# Fitting an antibody Fv to a DUF4304 protein

The most distinctive residue of this site is an arginine on a short loop between two strands, which the antibody surrounds with aromatic rings, hydroxyl groups and a carboxylate. The target is a DUF4304 domain-containing protein from the Parcubacteria group. Every structure and binding outcome here comes from computation, not measurement.

Target sequence: MTFRINNLNYNLTELVRRLGYRPIGYTPQNELNCVRPLGGDYPRFHIYLKEDPRIITFNIHLDQKKPSYEGTAAHAGDYESDAVKQEVEWLKKVIYESA

Starting Fv: VH: QVQLVQSGAEVKKPGSSVKVSCKASGGSFDNSAFSWVRQAPGQGLEYLGWIITMFGQTKYNEKFKGRVTITADKSTSTAYMELSSLRSEDTAVYYCAREIYPDDPSEPSEEYWGQGTMVTVSS VL: DVVMTQSPLSLPVTLGQPASISCRSSQSLVNILGVSGLYWFQQRPGQSPRRLIYKASNRDSGVPDRFSGSGSGTDFTLKISRVEAEDVGVYYCMQMRHNPFTFGQGTKLEIK

Here is the predicted structure of the unmutated complex.
Amino acid sequence: MTFRINNLNYNLTELVRRLGYRPIGYTPQNELNCVRPLGGDYPRFHIYLKEDPRIITFNIHLDQKKPSYEGTAAHAGDYESDAVKQEVEWLKKVIYESA
Amino acid sequence: QVQLVQSGAEVKKPGSSVKVSCKASGGSFDNSAFSWVRQAPGQGLEYLGWIITMFGQTKYNEKFKGRVTITADKSTSTAYMELSSLRSEDTAVYYCAREIYPDDPSEPSEEYWGQGTMVTVSS
Amino acid sequence: DVVMTQSPLSLPVTLGQPASISCRSSQSLVNILGVSGLYWFQQRPGQSPRRLIYKASNRDSGVPDRFSGSGSGTDFTLKISRVEAEDVGVYYCMQMRHNPFTFGQGTKLEIK
């Protein structure tokens, strides 16, 4: 699921940590890659942040379980579940309240 | 097809105000940022500020602090820029520009410009 | 404010020859993701500006491949590999990393 916020000149790593997310790296497409586990290592929310001058784009999904071995892409993230929709609602609320 | 049509040329006296409109057609109005840029005769480009229509939030060039107001009206798909306390040095062509953010974030934004609006400030 | 300095300000070019325009910023334009907030615009005579290059090196849709952008941080270059008659106009760099967004002075490209 994708949503956008106004870019108020955020420090992106501080923003995601304030949202309860841990940065785990950058993509070759210059996106910030972050996760938030829901109790154990899995399930976890997974977000990618793309920064534009006026807008920040979040792409979010839920990883149900750890990949079995290197090179497997069989475990696709869940993009459209009620859990993902609720997380998006929560993220928007926290971001706008801290504004 | 995305199009931006600006209001017509205006002649104003010093101390008055001008409000320029920028009517947008095509694309999602909510997934847009509108920018206002001016160009004095024979001069370069100068940035005034912008609005993100989804959030209604604005950012202004502090050079124009207190004189520029940027708004948007979703019901008419129109962005506005109002400049108050006009001076002769405000004589310029005023452009609106629109950046449209696609639903697929891997795709680049699209950028469109209005035709420009000449504002002449003379006594 | 971030000062954007273009060089040259006037650029007469023979048809079919390459052209190169330099843009220097007074502050770094790179964000923590490694993206430079530098943009190039073309303004043909009597027309509105048009974005050519976004994020330093990416051509906008419909922009001919003879246009290329390069650079990072503070030093940027727009190149035209073979100038055509339709390329006449003024070229601006603009930074969108620091508010307020600012333009360079412009470079007038003319066919000699």

Antibody residues are marked HC (heavy chain) or LC (light chain) and numbered sequentially along each chain. Unmarked residues belong to the target.

That arginine, Arg54, initially forms a salt bridge with HC Glu99 and hydrogen bonds with HC Ser35 and HC Tyr47, while HC Trp50 and LC Phe101 lie against it. Each variant is made from, and compared with, the best so far, called the working design.

## 1. HC p.Ser35Lys + HC p.Ile52Gln + HC p.Pro105Gln

With these substitutions, predicted binding goes down sharply. Beforehand, HC Ser35 hydrogen-bonds to Arg54, HC Ile52 touches Asn6 and Arg54, and HC Pro105 meets Thr57 and shares a backbone hydrogen bond with Lys50.

The variant cannot be placed reliably, so its contacts are unknown. Lysine beside Arg54 could be repulsive, but no single substitution can be blamed.

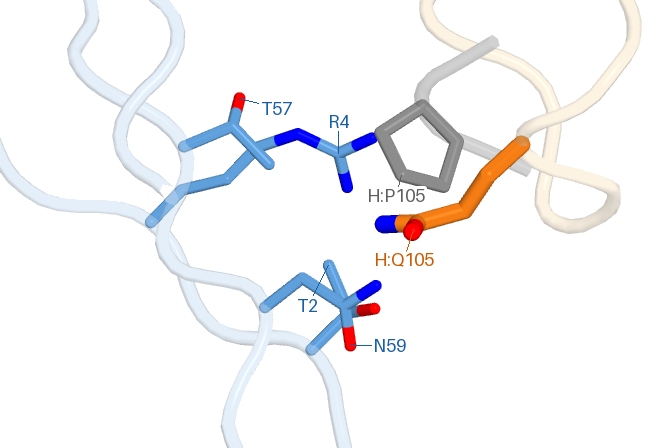
HC p.Pro105Gln overlaid on the earlier pose, with the old side chain gray, the new one orange, and target Thr2, Arg4, Thr57 and Asn59 blue. In every panel, a dashed line is a polar contact in that particular model; the text follows the consensus of the predictions, so the two can differ.

## 2. HC p.Ala33Tyr + LC p.Asn31His + LC p.Leu33Tyr

Consider this combination, which is predicted to worsen binding greatly. In the working design, HC Ala33 touches Arg54, LC Asn31 hydrogen-bonds to Glu51, and LC Leu33 nestles among Leu12, Tyr26, Asn30, Glu31 and Leu32. Each replacement is bulkier, so crowding is plausible, though there is no trustworthy model to confirm it.

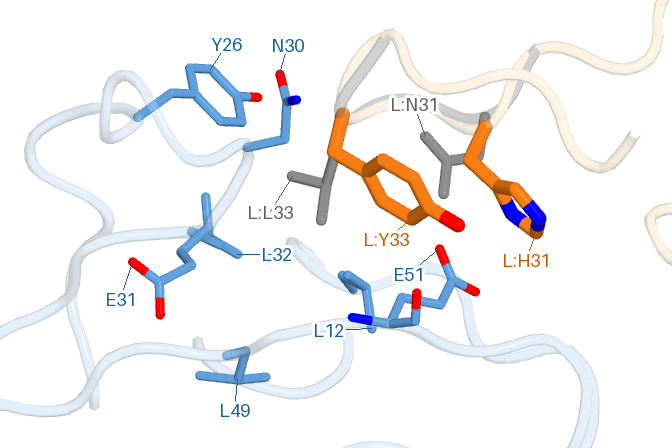
LC p.Leu33Tyr + LC p.Asn31His overlaid on the earlier pose, near Leu12, Tyr26, Leu32 and Glu51.

## 3. HC p.Trp50Asp

Assuming the binder acquires HC p.Trp50Asp, the complex is expected to be far more stable. Tryptophan at this CDR-H2 position simply rests against Arg54, whereas aspartate keeps contact and adds a salt bridge. The charge pairing apparently outweighs the loss of the HC Tyr47 hydrogen bond. This becomes the working design.

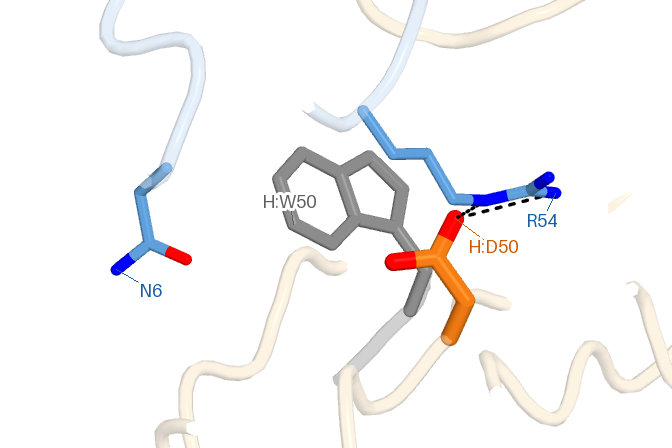
HC p.Trp50Asp with Asn6 and Arg54.

## 4. HC p.Ala33Val + HC p.Asp50Trp + LC p.Gly37Phe

Predicted affinity for this set is improved. HC Val33 keeps the alanine's contact with Arg54. Restoring HC Trp50 gives up the added salt bridge, while the HC Tyr47 hydrogen bond returns. In CDR-L1, LC Phe37 reaches Glu51 and Pro53, where glycine has no consistent contact. LC Lys55 also gains a hydrogen bond to the Glu51 backbone and no longer sits close to the similarly charged Lys50.

Added packing may explain the gain, but the shares of valine and phenylalanine cannot be separated. The whole set carries forward.

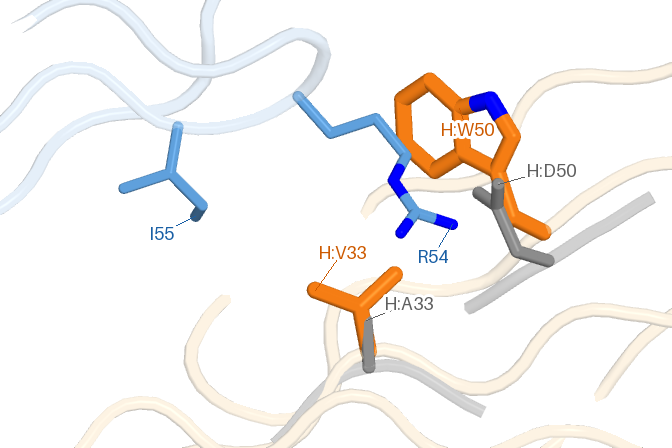
HC p.Asp50Trp + HC p.Ala33Val with Arg54 and Ile55.

## 5. HC p.Glu107Lys

As a result of HC p.Glu107Lys, predicted affinity is essentially neither gained nor lost. Either side chain only grazes Lys50, probably too lightly for a charge reversal at this CDR-H3 position to matter. The glutamate stays.

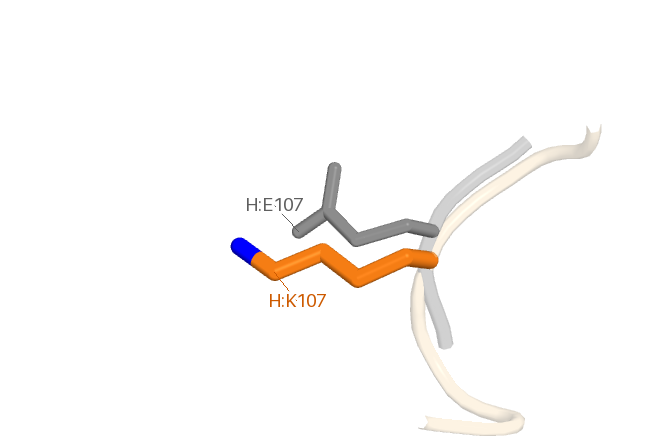
HC p.Glu107Lys, with no target residue near enough to draw.

## 6. HC p.Ser35Tyr + HC p.Glu107Asp + LC p.Asn99Gln

This combination is predicted to be affinity-reducing. HC Tyr35 leans on Arg54 without the serine's hydrogen bond, and HC Tyr47 and HC Ile52 lose their contacts with that arginine. HC Asp107 still only brushes Lys50, and LC Gln99 loses a faint contact with Asn9. Disturbance around Arg54 seems the likeliest cause, although it is not isolated here.

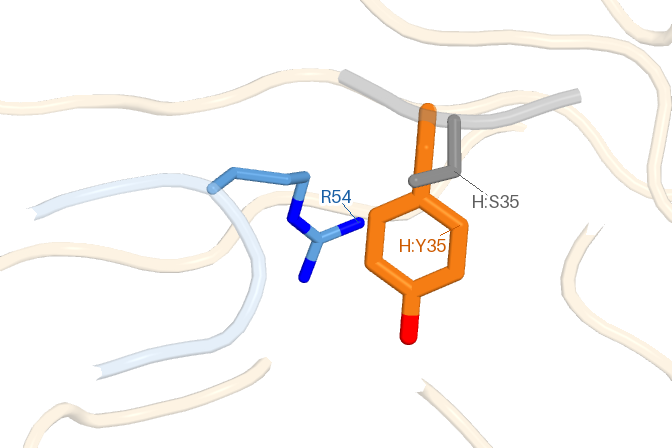
HC p.Ser35Tyr beside Arg54.

## 7. LC p.Phe37Tyr

With LC p.Phe37Tyr, predicted binding goes down steeply. The ring still meets Pro53, and packing against Glu51 gives way to hydrogen bonds with its side chain and backbone. However, the working design's salt bridge from LC Arg97 to Glu51 disappears, and LC Leu33 loses Glu31 and Leu32. Accommodating the hydroxyl seems to cost the neighbors more than the new bonds repay.

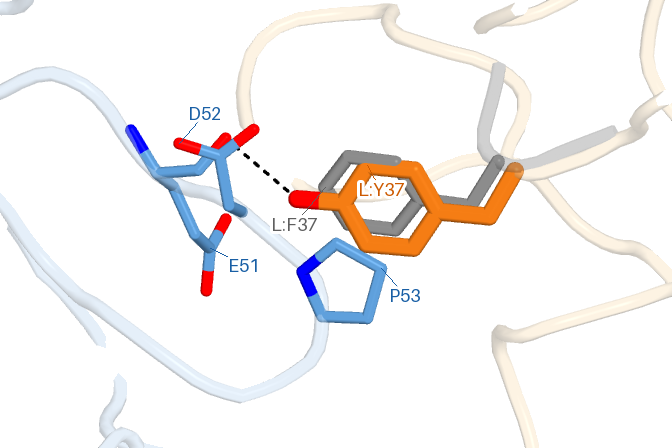
LC p.Phe37Tyr with Glu51, Asp52 and Pro53.

## 8. LC p.Asn31Glu

Consider LC p.Asn31Glu, which worsens modelled binding. A neutral hydrogen-bond partner of Glu51 becomes a negative charge right beside it. The LC Arg97 salt bridge is lost, as are LC Leu33 contacts with Asn30 and Glu31, consistent with repulsion unsettling CDR-L1.

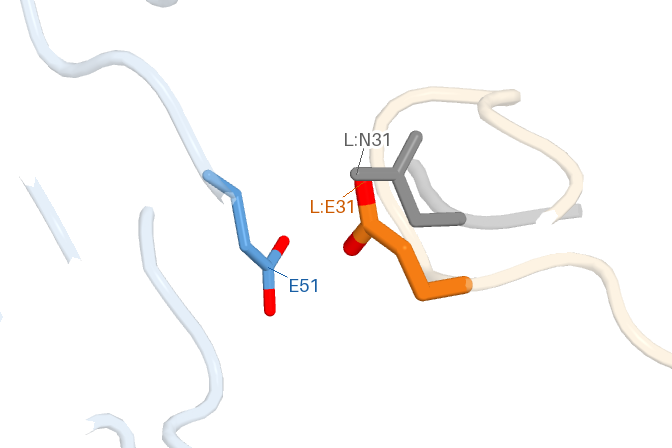
LC p.Asn31Glu beside Glu51.

## 9. HC p.Tyr101Lys

If the binder takes on HC p.Tyr101Lys, the complex is predicted to be much less stable. The CDR-H3 tyrosine spans Arg4, Asp52 and Ile55. Lysine keeps Ile55 and forms a salt bridge with Asp52, but loses Arg4. A flexible charged chain appears to be a poor replacement for the broad ring, even with a partner for its charge.

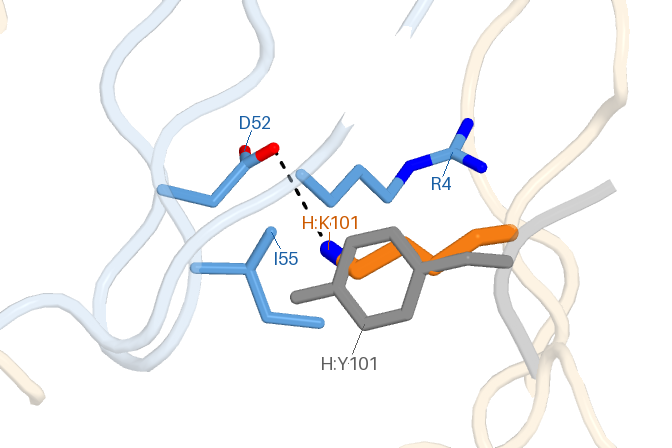
HC p.Tyr101Lys with Arg4, Asp52 and Ile55.

## 10. HC p.Ser35Phe + LC p.Arg97Tyr + LC p.Phe101Ser

Computed affinity for this set is severely compromised. HC Phe35 and LC Ser101 hardly reach Arg54, so it loses both a hydrogen bond and an aromatic neighbor. LC Tyr97 only skims Asn9, with no salt bridge to Glu51. Any of these losses could contribute.

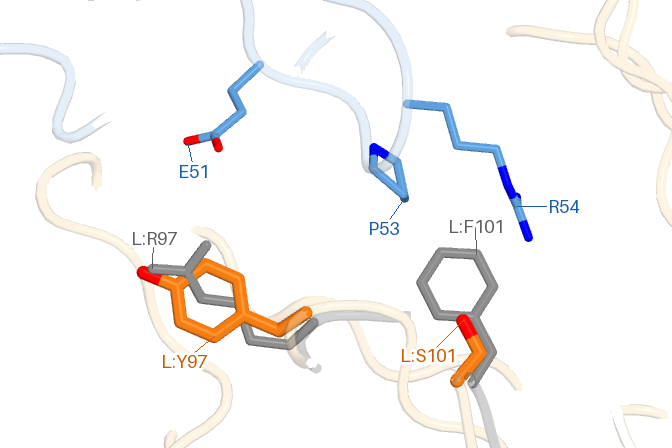
LC p.Phe101Ser + LC p.Arg97Tyr with Glu51, Pro53 and Arg54.

## 11. HC p.Glu107Arg

HC p.Glu107Arg brings no clear gain or loss in predicted affinity. Arginine, like glutamate and lysine, stays at the fringe of Lys50, and a new contact between LC Ile32 and Leu12 brings no evident benefit. The working design is unchanged.

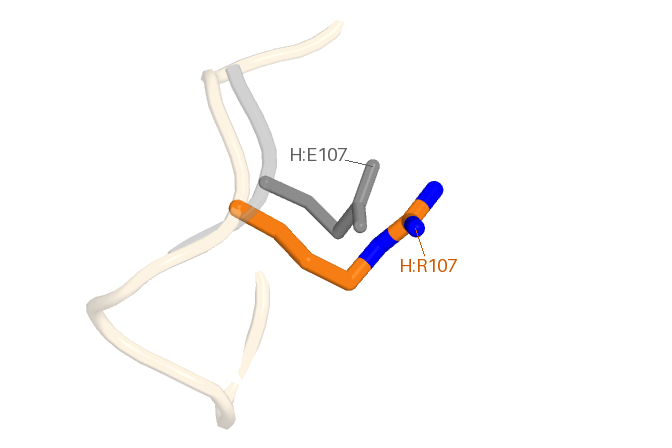
HC p.Glu107Arg, with no target residue close enough to show.

## 12. HC p.Tyr101Asp + LC p.Tyr39Lys + LC p.Asn99Phe

The prediction marks these substitutions as strongly affinity-reducing. HC Asp101 trades the ring's packing for a backbone hydrogen bond to Arg4. LC Lys39 replaces a contact on Pro53 with a positive charge near Arg54, which loses its hydrogen bonds to HC Ser35 and HC Tyr47. LC Phe99 finds no lasting partner.

A new salt bridge from HC Asp103 to Arg4 does not compensate. Both lost packing and repulsion are plausible causes.

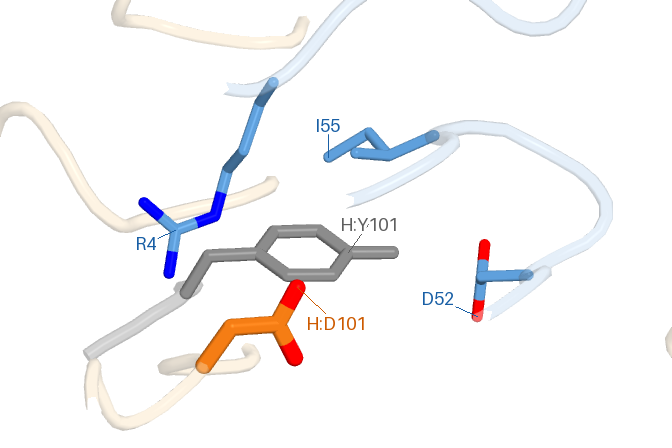
HC p.Tyr101Asp with Arg4, Asp52 and Ile55.

## 13. HC p.Ser35Asn

With HC p.Ser35Asn, predicted binding goes down. Both residues hydrogen-bond to Arg54, and HC Glu107 gains a backbone hydrogen bond with Lys50, so the contacts do not explain the drop. Space may be tight, since every variant with a larger residue here fares worse.

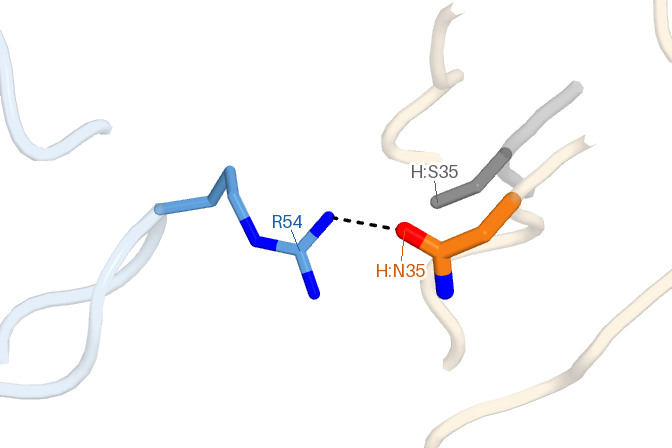
HC p.Ser35Asn beside Arg54.

## 14. HC p.Thr53Pro

Consider HC p.Thr53Pro, which is expected to improve binding. Neither residue makes consistent contact with the target, so there is no direct explanation. Proline restricts the backbone and might steady CDR-H2, whose HC Ile52, HC Phe55 and HC Gln57 do touch the target. The substitution joins the working design.

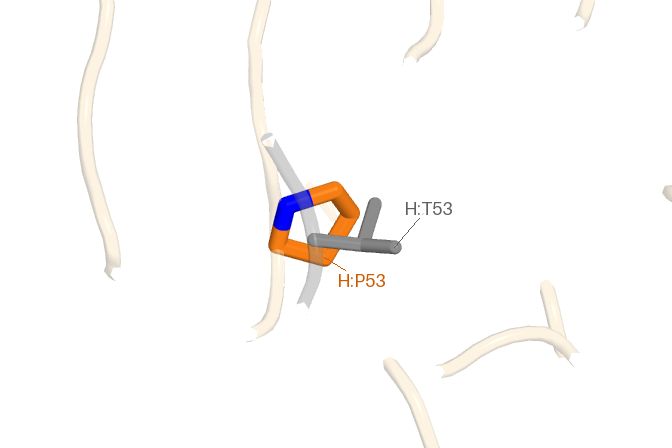
HC p.Thr53Pro, with no target residue within drawing range.

## 15. LC p.Phe101Met

Assuming the binder acquires LC p.Phe101Met, the modelled complex is about as stable as before. Methionine lies against Arg54 as phenylalanine does, suggesting that nonpolar bulk matters more than aromaticity at this CDR-L3 position. Phenylalanine is kept.

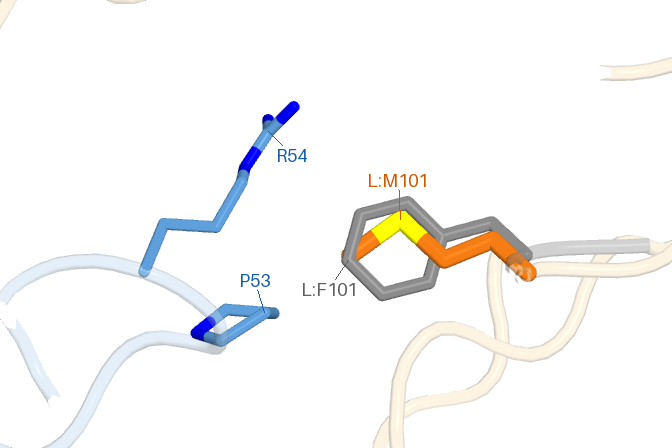
LC p.Phe101Met with Pro53 and Arg54.

## 16. HC p.Asn31Asp

As a result of HC p.Asn31Asp, predicted affinity hardly moves. The asparagine only just reaches Arg4, and aspartate makes no stable contact despite its complementary charge. HC Glu107 gains a backbone hydrogen bond with Lys50, to no apparent effect. The substitution is not carried forward.

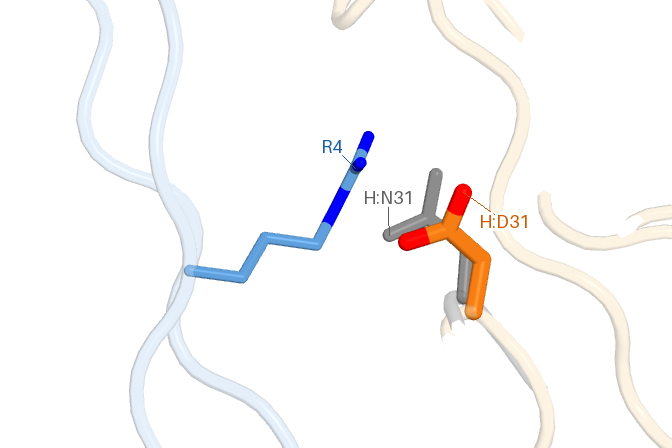
HC p.Asn31Asp near Arg4.

## The best design and what the target wants

Variant 14 ranks highest, differing from the start by HC p.Ala33Val + HC p.Thr53Pro + LC p.Gly37Phe. Its predicted binding is far better than the starting design's, and its interface is modelled with confidence.

Final Fv: VH: QVQLVQSGAEVKKPGSSVKVSCKASGGSFDNSVFSWVRQAPGQGLEYLGWIIPMFGQTKYNEKFKGRVTITADKSTSTAYMELSSLRSEDTAVYYCAREIYPDDPSEPSEEYWGQGTMVTVSS VL: DVVMTQSPLSLPVTLGQPASISCRSSQSLVNILGVSFLYWFQQRPGQSPRRLIYKASNRDSGVPDRFSGSGSGTDFTLKISRVEAEDVGVYYCMQMRHNPFTFGQGTKLEIK

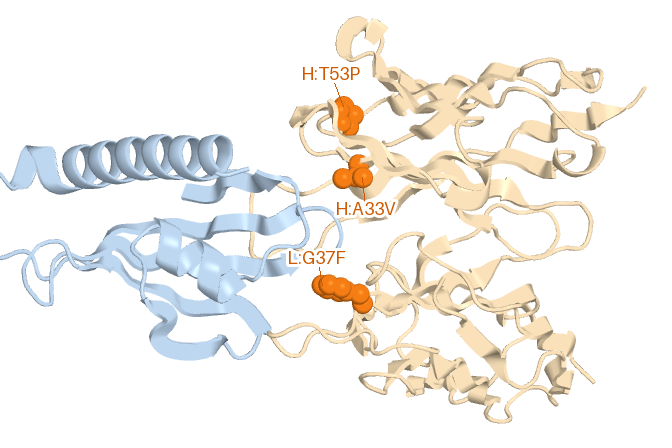
The final complex, with the target pale blue, the binder pale orange and side chains that differ from the start as orange spheres.

The predictions favor a close enclosure for Arg54: small, polar HC Ser35, hydrogen-bonding HC Tyr47 and acidic HC Glu99, lined by HC Val33, HC Trp50, HC Ile52 and phenylalanine or methionine at LC 101. Aspartate at HC 50 is strongly favored in the starting background, but is untested alongside the later substitutions.

Beside that pocket, they favor tyrosine at HC 101 across Arg4, Asp52 and Ile55, phenylalanine at LC 37 over Glu51 to Pro53, and a neutral hydrogen-bond donor at LC 31. LC Leu33 supplies nonpolar packing, and LC Lys55 pairs with Asp52. Proline at HC 53 seems to help indirectly, while the charge changes tried at HC 31 and HC 107 matter little.

The predictions argue against enlarging HC Ser35, placing an acid against Glu51, adding a hydroxyl to LC Phe37, or exchanging the ring of HC Tyr101 for a charge.